Researcher: The site on this STAS domain-containing protein from Pseudomonadota is mostly helical, with nonpolar side chains lying among polar and charged ones. How does a nanobody cover the greasy parts without stranding the polar groups? These are the sequences.

Target: MSQMTVEDANTWHLSGELTFATVSALFAELHQRAQQTWPQTIDLRDVTHTDSAGLALLIELRRQTQNSPLVFRNLPTQMMTLANVHSVQALLI

Starting nanobody: QVQLVESGGGLVQAGGSLRLSCAASGSTKSYLLVGWYRQAPGKQRELVAAIMSYRFTNYADSVKGRFTLSRDNAKNTVYLQMNSLKPEDTAVYYCNVLSNGQYWGQGTQVTVSS

Computed backbone of the complex, before any changes:
Amino acid sequence: MSQMTVEDANTWHLSGELTFATVSALFAELHQRAQQTWPQTIDLRDVTHTDSAGLALLIELRRQTQNSPLVFRNLPTQMMTLANVHSVQALLI
Amino acid sequence: QVQLVESGGGLVQAGGSLRLSCAASGSTKSYLLVGWYRQAPGKQRELVAAIMSYRFTNYADSVKGRFTLSRDNAKNTVYLQMNSLKPEDTAVYYCNVLSNGQYWGQGTQVTVSS
Repeated sequence: MSQMTVEDANTWHLSGELTFATVSALFAELHQRAQQTWPQTIDLRDVTHTDSAGLALLIELRRQTQNSPLVFRNLPTQMMTLANVHSVQALLI
Repeated sequence: QVQLVESGGGLVQAGGSLRLSCAASGSTKSYLLVGWYRQAPGKQRELVAAIMSYRFTNYADSVKGRFTLSRDNAKNTVYLQMNSLKPEDTAVYYCNVLSNGQYWGQGTQVTVSS
């Protein structure tokens, strides 16, 4: 399961799994909310599992916000390992 | 809305090859993944291969080294080259686009005879 919550005007919080099973619904929810405005920060403190689909989610969100890039906080160690394997860690920092 | 048109399925002998095509049309402001799933009778739909929004590709372990996913951005088309086909590859293959929703093609039958 995955969830998105709004912590405040500038920060959204993702929790649970960011995997092939979950990112489709999460991406749709994020996109629907971003119709008003994107936050400055997405906090990943409570993400428990991830795979390459979760990595792809973050990369795409950064691409969509390149004029004012999203800041990702508390990236899971597993996510950074995947980013290194695919040589895309620069796209997250 | 995104519309997906699949082609390239059919009947082939074991050890043979097929190339599936998926042409996408409609509004795709951004996407998370484009790829192929398959579903054999009595089984769950499973991921075969996907290109993520940026530039990396995942394959199911059962098809690594035999299947190759590629993309022609100018034609907005994704291809699945399937080599060294086995009877276990028999399934309906579905094109999938993930963006602000999940979109599926109608499916194309691939049958591999022994």

Modeller: All structures and binding effects here are predictions from modelled interfaces, not measurements. Numbering runs sequentially along each chain, with no antibody scheme. Each mutant is compared with the template, the best nanobody so far.

Researcher: What happens with binder Asn100 to Asp, in CDR3?

Modeller: Asn100 only grazes the target's Phe27, Ala28 and His31. The substitution is computed to be unfavorable, and the mutant has no reliable pose. A negative charge may be costly beside this partly nonpolar patch, but no contacts confirm that.

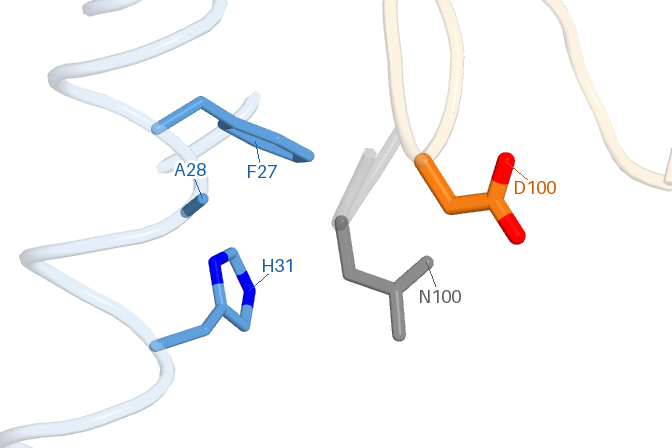
Binder Asn100 to Asp near target Phe27, Ala28 and His31, with the old side chain gray, the new one orange and target residues blue. These views use one predicted model apiece and draw its polar contacts as dashes; the description keeps to bonds found in a majority of the models.

Researcher: And Phe56 to Tyr, in CDR2?

Modeller: Binder Phe56 rests on target Leu55, Ala56 and His86. This change is computed to be neutral, so phenylalanine stays. The tyrosine lies against target Ile59, Val88 and Leu91 instead, apparently trading one largely nonpolar surface for another.

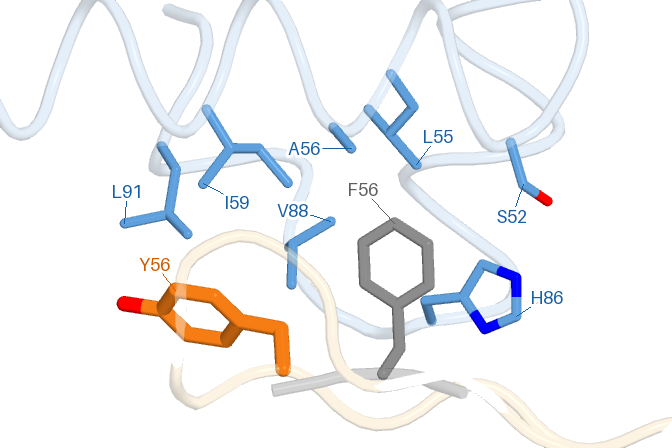
Binder Phe56 to Tyr, with target Leu55, Ala56, Ile59, His86, Val88 and Leu91.

Researcher: What about Leu32 to Phe, in CDR1?

Modeller: Leu32 sits against the target's Val23, Phe27, Ala56 and Leu57. Phenylalanine is computed to be favorable and enters the template. It keeps those partners and reaches target Glu60, while binder Tyr37 gains a hydrogen bond to target Ser24. The broader ring probably fills this hydrophobic patch more completely.

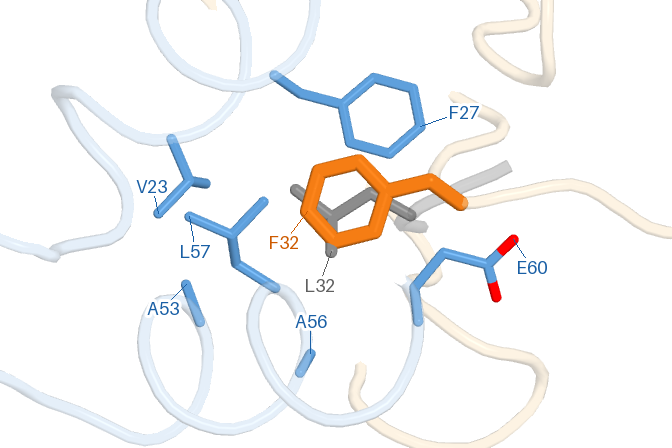
Binder Leu32 to Phe among target Val23, Phe27, Ala56, Leu57 and Glu60.

Researcher: How does Tyr59 to His fare?

Modeller: Tyr59, in CDR2, just brushes target Phe20. The mutant is computed to be unfavorable, and its placement is uncertain. So faint a contact does not explain the loss.

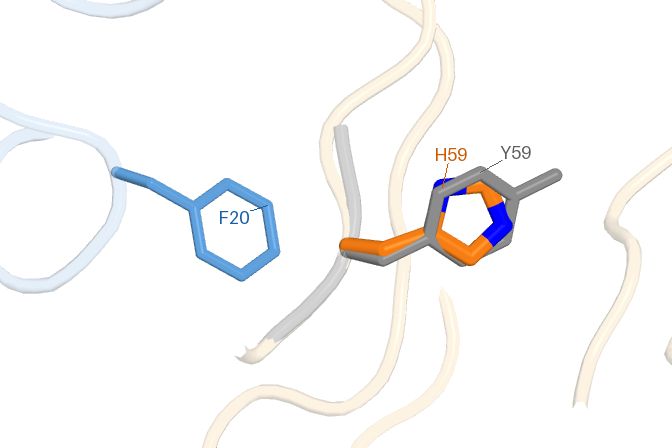
Binder Tyr59 to His, laid onto the template's pose beside target Phe20.

Researcher: Suppose we take Phe32 to Arg?

Modeller: The ring covers target Val23, Phe27, Ala56, Leu57 and Glu60. Arginine is computed to be strongly unfavorable, with no dependable pose. Although the glutamate offers an opposite charge, burying arginine among the nonpolar residues likely costs too much.

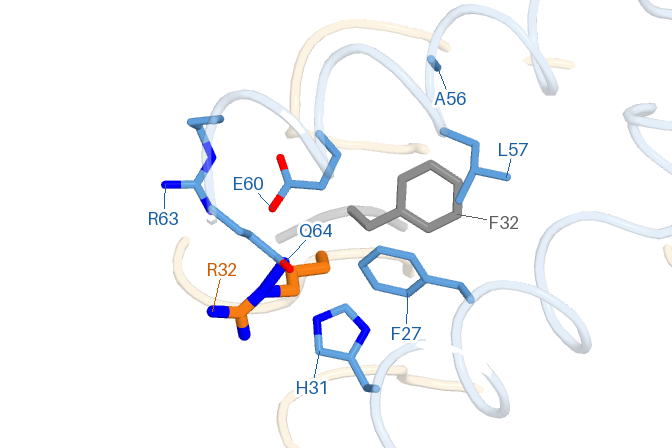
Binder Phe32 to Arg, with target Phe27, Ala56, Leu57 and Glu60.

Researcher: What of Leu98 to Gln with Gln102 to Asn, both in CDR3?

Modeller: Leu98 leans on target Ser24 and Phe27, while Gln102 has no lasting partner in this template. Together they are computed to be unfavorable. The nanobody shifts, with Gln98 hydrogen bonding to target Ser24 and the Phe20 backbone, and Asn102 skimming the same residues. Binder Tyr37 loses its bond to Ser24, and binder Met52 leaves target Phe20 and Ala53. The rearrangement may cost more than the new bonds return, though neither substitution can be singled out.

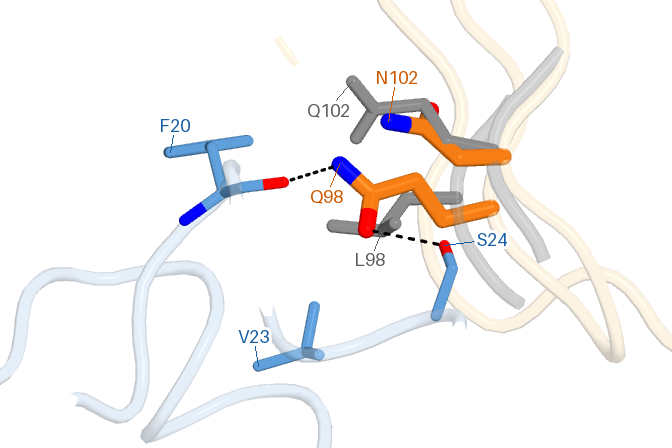
Binder Leu98 to Gln and Gln102 to Asn near target Phe20, Val23 and Ser24, with the old binder laid onto the new pose.

Researcher: And Tyr59 to Ala?

Modeller: The tyrosine has only its light touch on target Phe20. Trimming it is computed to be unfavorable. Alanine retains that touch, but binder Asn58 loses its hydrogen bond to target Ser52, so bulk here may support the neighboring part of CDR2.

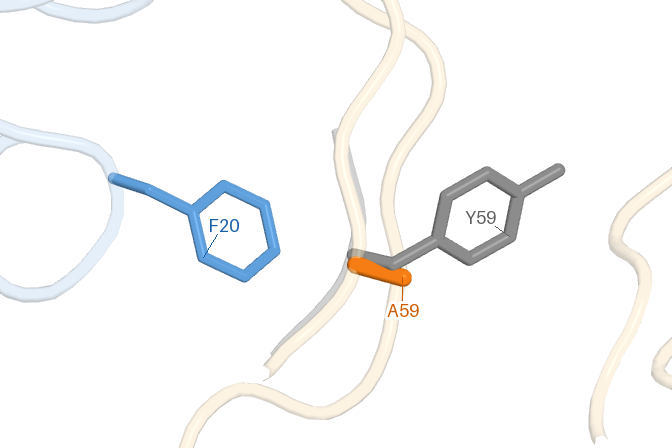
Binder Tyr59 to Ala beside target Phe20.

Researcher: What do Leu33 to Ser and Phe56 to Ile do together?

Modeller: Leu33, in CDR1, hardly meets target Ser24, whereas Phe56 now spans target Ser52, Leu55, Ala56, Ile59 and His86. The pair is computed to be unfavorable and yields no trustworthy pose. Losing the broad ring is a plausible cause, but the serine could also contribute.

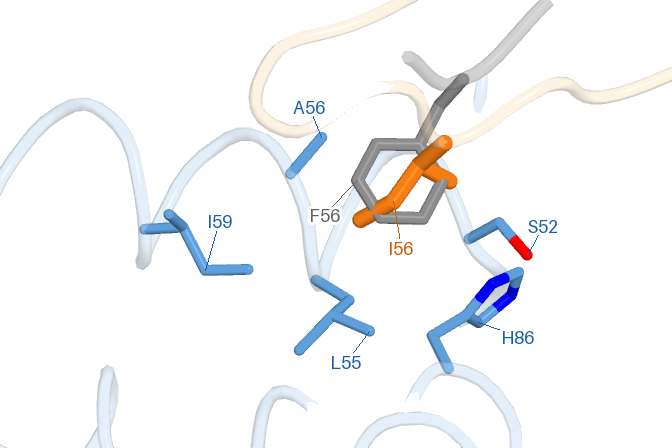
Binder Phe56 to Ile, with target Ser52, Leu55, Ala56, Ile59 and His86.

Researcher: How about Tyr31 to Asn with Asn58 to Tyr?

Modeller: Binder Tyr31, in CDR1, grazes target Glu60. Asn58 lies on target Phe20 and hydrogen bonds to target Ser52. This combination is computed to be unfavorable. Asn31 finds no steady partner, Tyr58 keeps only Phe20, and binder Phe32 loses target Val23. Poorer seating of Phe32 may matter, whichever substitution causes it.

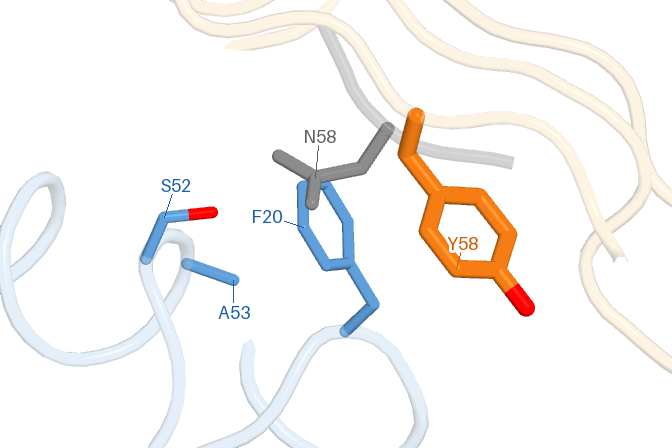
Binder Asn58 to Tyr, with target Phe20, Ser52 and Ala53.

Researcher: And Ser53 to His with Phe56 to Val, both in CDR2?

Modeller: Binder Ser53 hydrogen bonds to the backbone of target Ala56, and Phe56 covers the surface around target Leu55, Ile59 and His86. The result is computed to be highly unfavorable, and the pose is unresolved. Histidine might crowd the helix while valine leaves surface uncovered, but their effects cannot be separated.

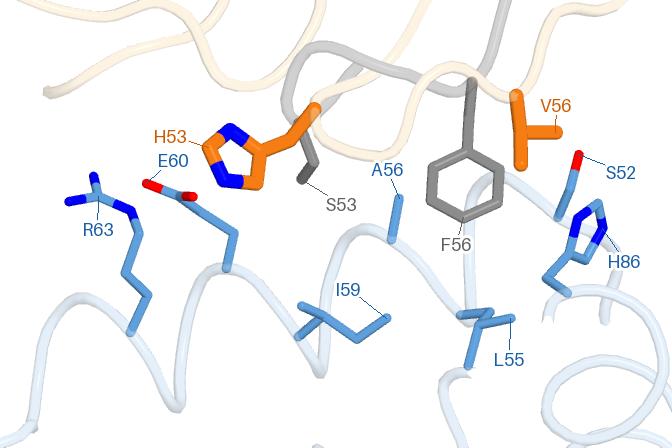
Binder Ser53 to His and Phe56 to Val, with target Leu55, Ala56, Ile59, Glu60 and His86.

Researcher: What comes of Met52 to Phe with Asn58 to Gly?

Modeller: Binder Met52, in CDR2, contacts target Phe20, Val23, Ala53 and Ala56, and Asn58 has its Phe20 contact and bond to target Ser52. The pair is computed to be favorable, and both join the template. Phe52 keeps methionine's partners, while Gly58 merely brushes Phe20. Binder Tyr54 gains target Val88, and binder Phe56 trades target Leu55, Ala56 and His86 for Ala53. A rigid ring may fit this nonpolar surface better, or glycine may let the loop settle, so the credit belongs to the pair.

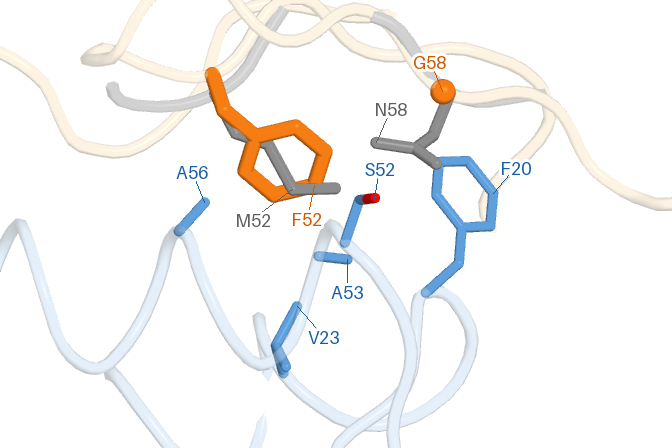
Binder Met52 to Phe and Asn58 to Gly, with target Phe20, Val23, Ser52, Ala53 and Ala56.

Researcher: What about Ser30 to Asn, in CDR1?

Modeller: Ser30 hydrogen bonds to target Arg63. The effect is computed to be negligible, and serine stays. Asparagine only skims the arginine, suggesting that this bond is worth little, perhaps because water can replace it.

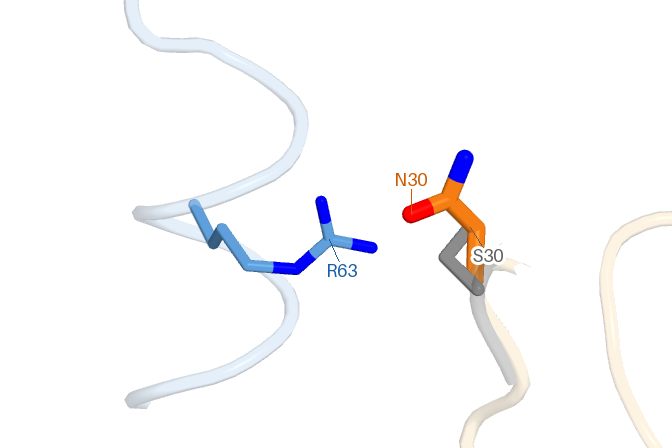
Binder Ser30 to Asn beside target Arg63.

Researcher: And Phe32 to Val?

Modeller: Phe32 still covers target Val23, Phe27, Ala56, Leu57 and Glu60. Valine is computed to be very unfavorable. It keeps all but Val23, which binder Phe52 also loses. Binder Ser53 gives up a hydrogen bond to target Glu60, and new bonds from binder Ser30 and Tyr54 do not compensate. Valine is probably too small to fill the patch.

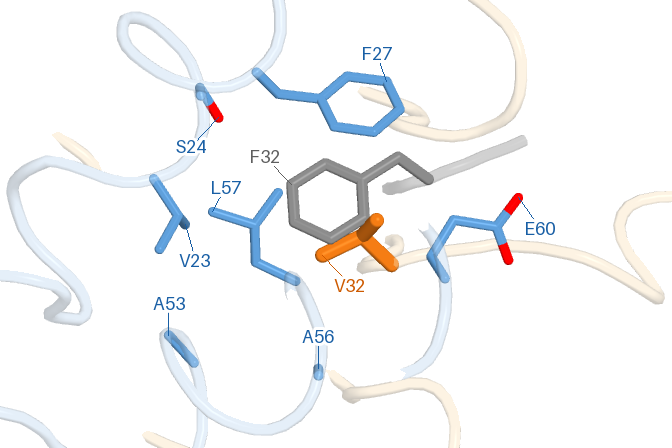
Binder Phe32 to Val among target Val23, Phe27, Ala56, Leu57 and Glu60.

Researcher: How does Tyr59 to Leu compare?

Modeller: Tyr59 remains at the fringe of target Phe20. Leucine is computed to be neutral and is not kept. It touches Phe20 just as lightly, while binder Phe56 moves from target Ala53 onto Leu55, Ala56 and Ile59. Given the alanine and histidine results, some nonpolar bulk may be enough here.

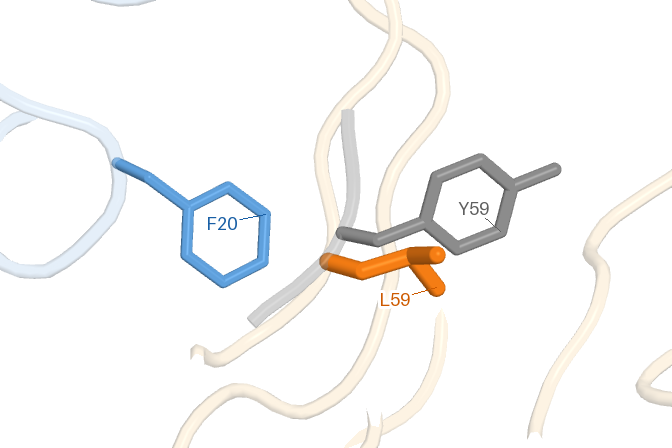
Binder Tyr59 to Leu beside target Phe20.

Researcher: What about Phe32 to Asn with Tyr59 to Phe?

Modeller: Phe32 occupies the patch around target Val23, Phe27 and Leu57, and Tyr59 grazes target Phe20. The mutant is computed to be severely unfavorable, with no credible pose. Small, polar asparagine is the likelier cause, judging by the other changes at 32, though it is not isolated here.

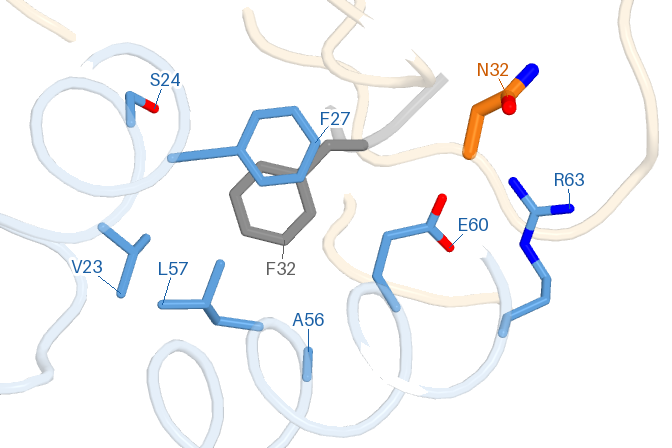
Binder Phe32 to Asn, with target Val23, Phe27, Ala56, Leu57 and Glu60.

Researcher: And Ser30 to Trp with Phe56 to His?

Modeller: Ser30 bonds to target Arg63, and Phe56 rests on target Ser52 and Ala53. These are computed to be strongly unfavorable. The pose shifts, with Trp30 against target Phe27, Glu60 and Gln64 and hydrogen bonded to Glu60, while His56 scarcely reaches target Ser52 and His86. Binder Phe52 loses target Val23, and binder Tyr54 loses target Val88. The new contacts seem to come at the expense of more valuable packing.

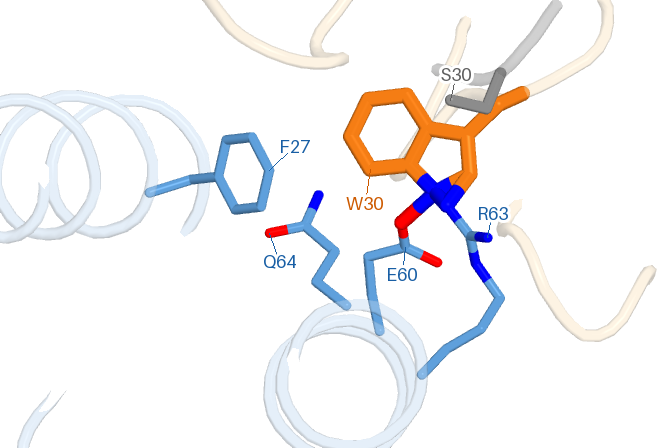
Binder Ser30 to Trp, with target Phe27, Glu60, Arg63 and Gln64.

Researcher: What happens with Phe52 to Trp and Phe56 to His?

Modeller: Phe52 lies on target Phe20, Val23, Ala53 and Ala56, and Phe56 on target Ser52 and Ala53. This mutant is computed to be unfavorable by a wide margin. Trp52 keeps the same partners and His56 meets target Ser52 and His86, so the contacts explain little. Both histidine mutants suffer, hinting that position 56 prefers a less polar ring, but tryptophan could also be too large.

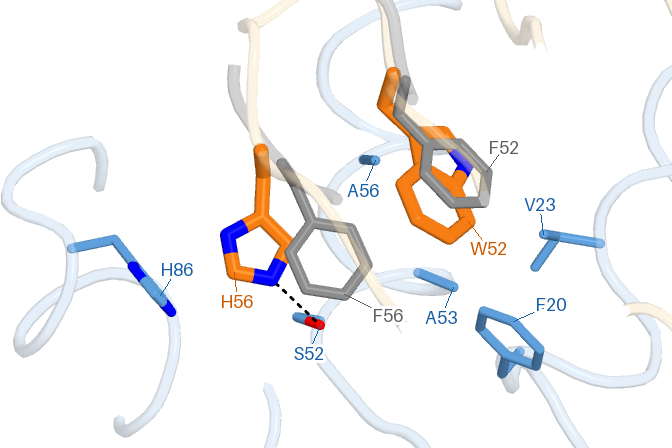
Binder Phe52 to Trp and Phe56 to His, with target Phe20, Val23, Ser52, Ala53, Ala56 and His86.

Researcher: How about Ser53 to Ala with Leu98 to Gln?

Modeller: In this template, binder Ser53 hydrogen bonds to target Glu60, and Leu98 sits against target Ser24 and Phe27. The combination is computed to be favorable, and both are carried forward. Binder Ala53 nestles against target Ala56. Gln98 keeps leucine's partners and adds hydrogen bonds to the side chain and backbone of Ser24. Binder Phe56 gains target Leu55, Ala56 and Ile59, while binder Tyr54 releases target Ile59, Val88 and Leu91. Glutamine plausibly suits this mixed surface by packing and bonding at once, but its earlier loss with another partner and template cautions against crediting it alone.

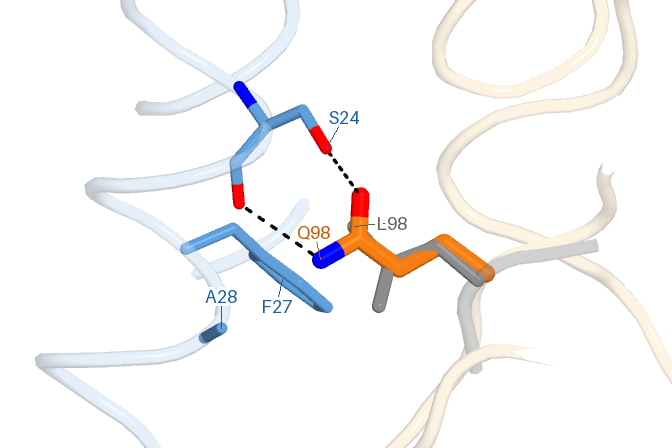
Binder Leu98 to Gln, with target Ser24, Phe27 and Ala28.

Researcher: And Tyr59 to Trp with Asn100 to Ser?

Modeller: Tyr59 brushes target Phe20, and Asn100 now both packs against and hydrogen bonds to target His31. The pair is computed to be about neutral, leaving the template unchanged. Trp59 stays marginal, and Ser100 keeps the packing without the bond. That bond may add little, unless the two effects cancel.

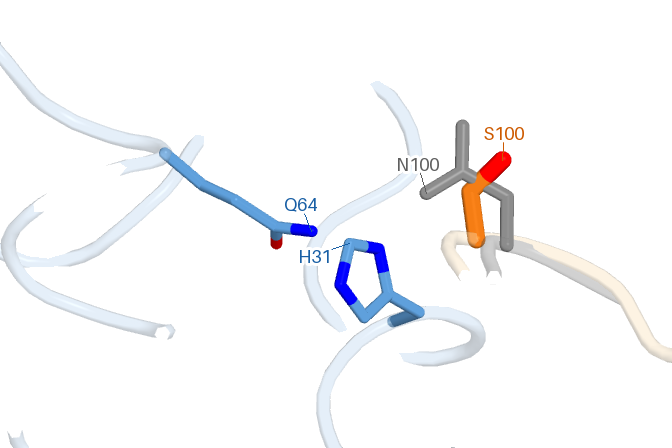
Binder Asn100 to Ser, with target His31 and Gln64.

Researcher: Which design is best overall?

Modeller: The one carrying Leu32 to Phe, Met52 to Phe, Ser53 to Ala, Asn58 to Gly and Leu98 to Gln. It is computed to be far more favorable than the start, with a confidently modelled interface.

Final nanobody: QVQLVESGGGLVQAGGSLRLSCAASGSTKSYFLVGWYRQAPGKQRELVAAIFAYRFTGYADSVKGRFTLSRDNAKNTVYLQMNSLKPEDTAVYYCNVQSNGQYWGQGTQVTVSS

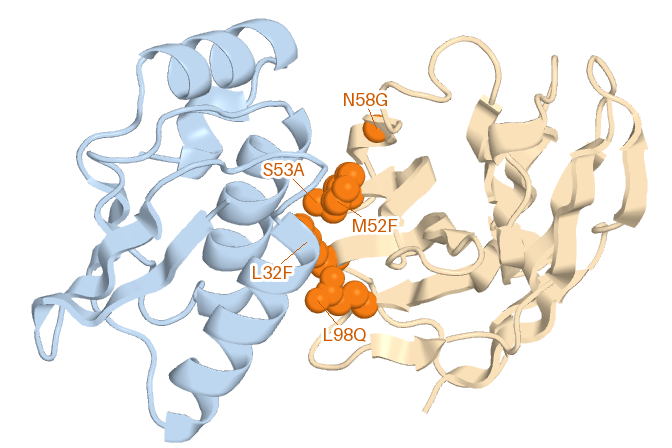
The final complex, with the target pale blue, the binder pale orange and side chains that differ from the start as orange spheres.

Researcher: So what does this target want from a binder?

Modeller: The predictions favor aromatic rings over its nonpolar surface. The clearest case is binder Phe32, on target Val23, Phe27, Ala56 and Leu57. Binder Phe52 covers target Phe20, Val23, Ala53 and Ala56, and is favored together with Gly58. Binder Phe56 covers target Leu55, Ile59 and His86, and tyrosine does about as well there. Framework Leu47 adds packing on target Phe20.

Around these rings, the predictions favor a small alanine at binder 53 paired with glutamine at 98. That glutamine and binder Tyr37 hydrogen bond to target Ser24. Binder 30 and 100 appear to accept either serine or asparagine, and binder 59 seems to need a sizable, mostly nonpolar side chain despite its slight contact.

They disfavor small, polar or charged residues at binder 32, aspartate at 100, and alanine or histidine at 59. Isoleucine, valine and histidine at 56 also look risky, though each appears only alongside another substitution. Extra hydrogen bonds are not predicted to pay when they come with poorer packing around target Phe20 and Val23.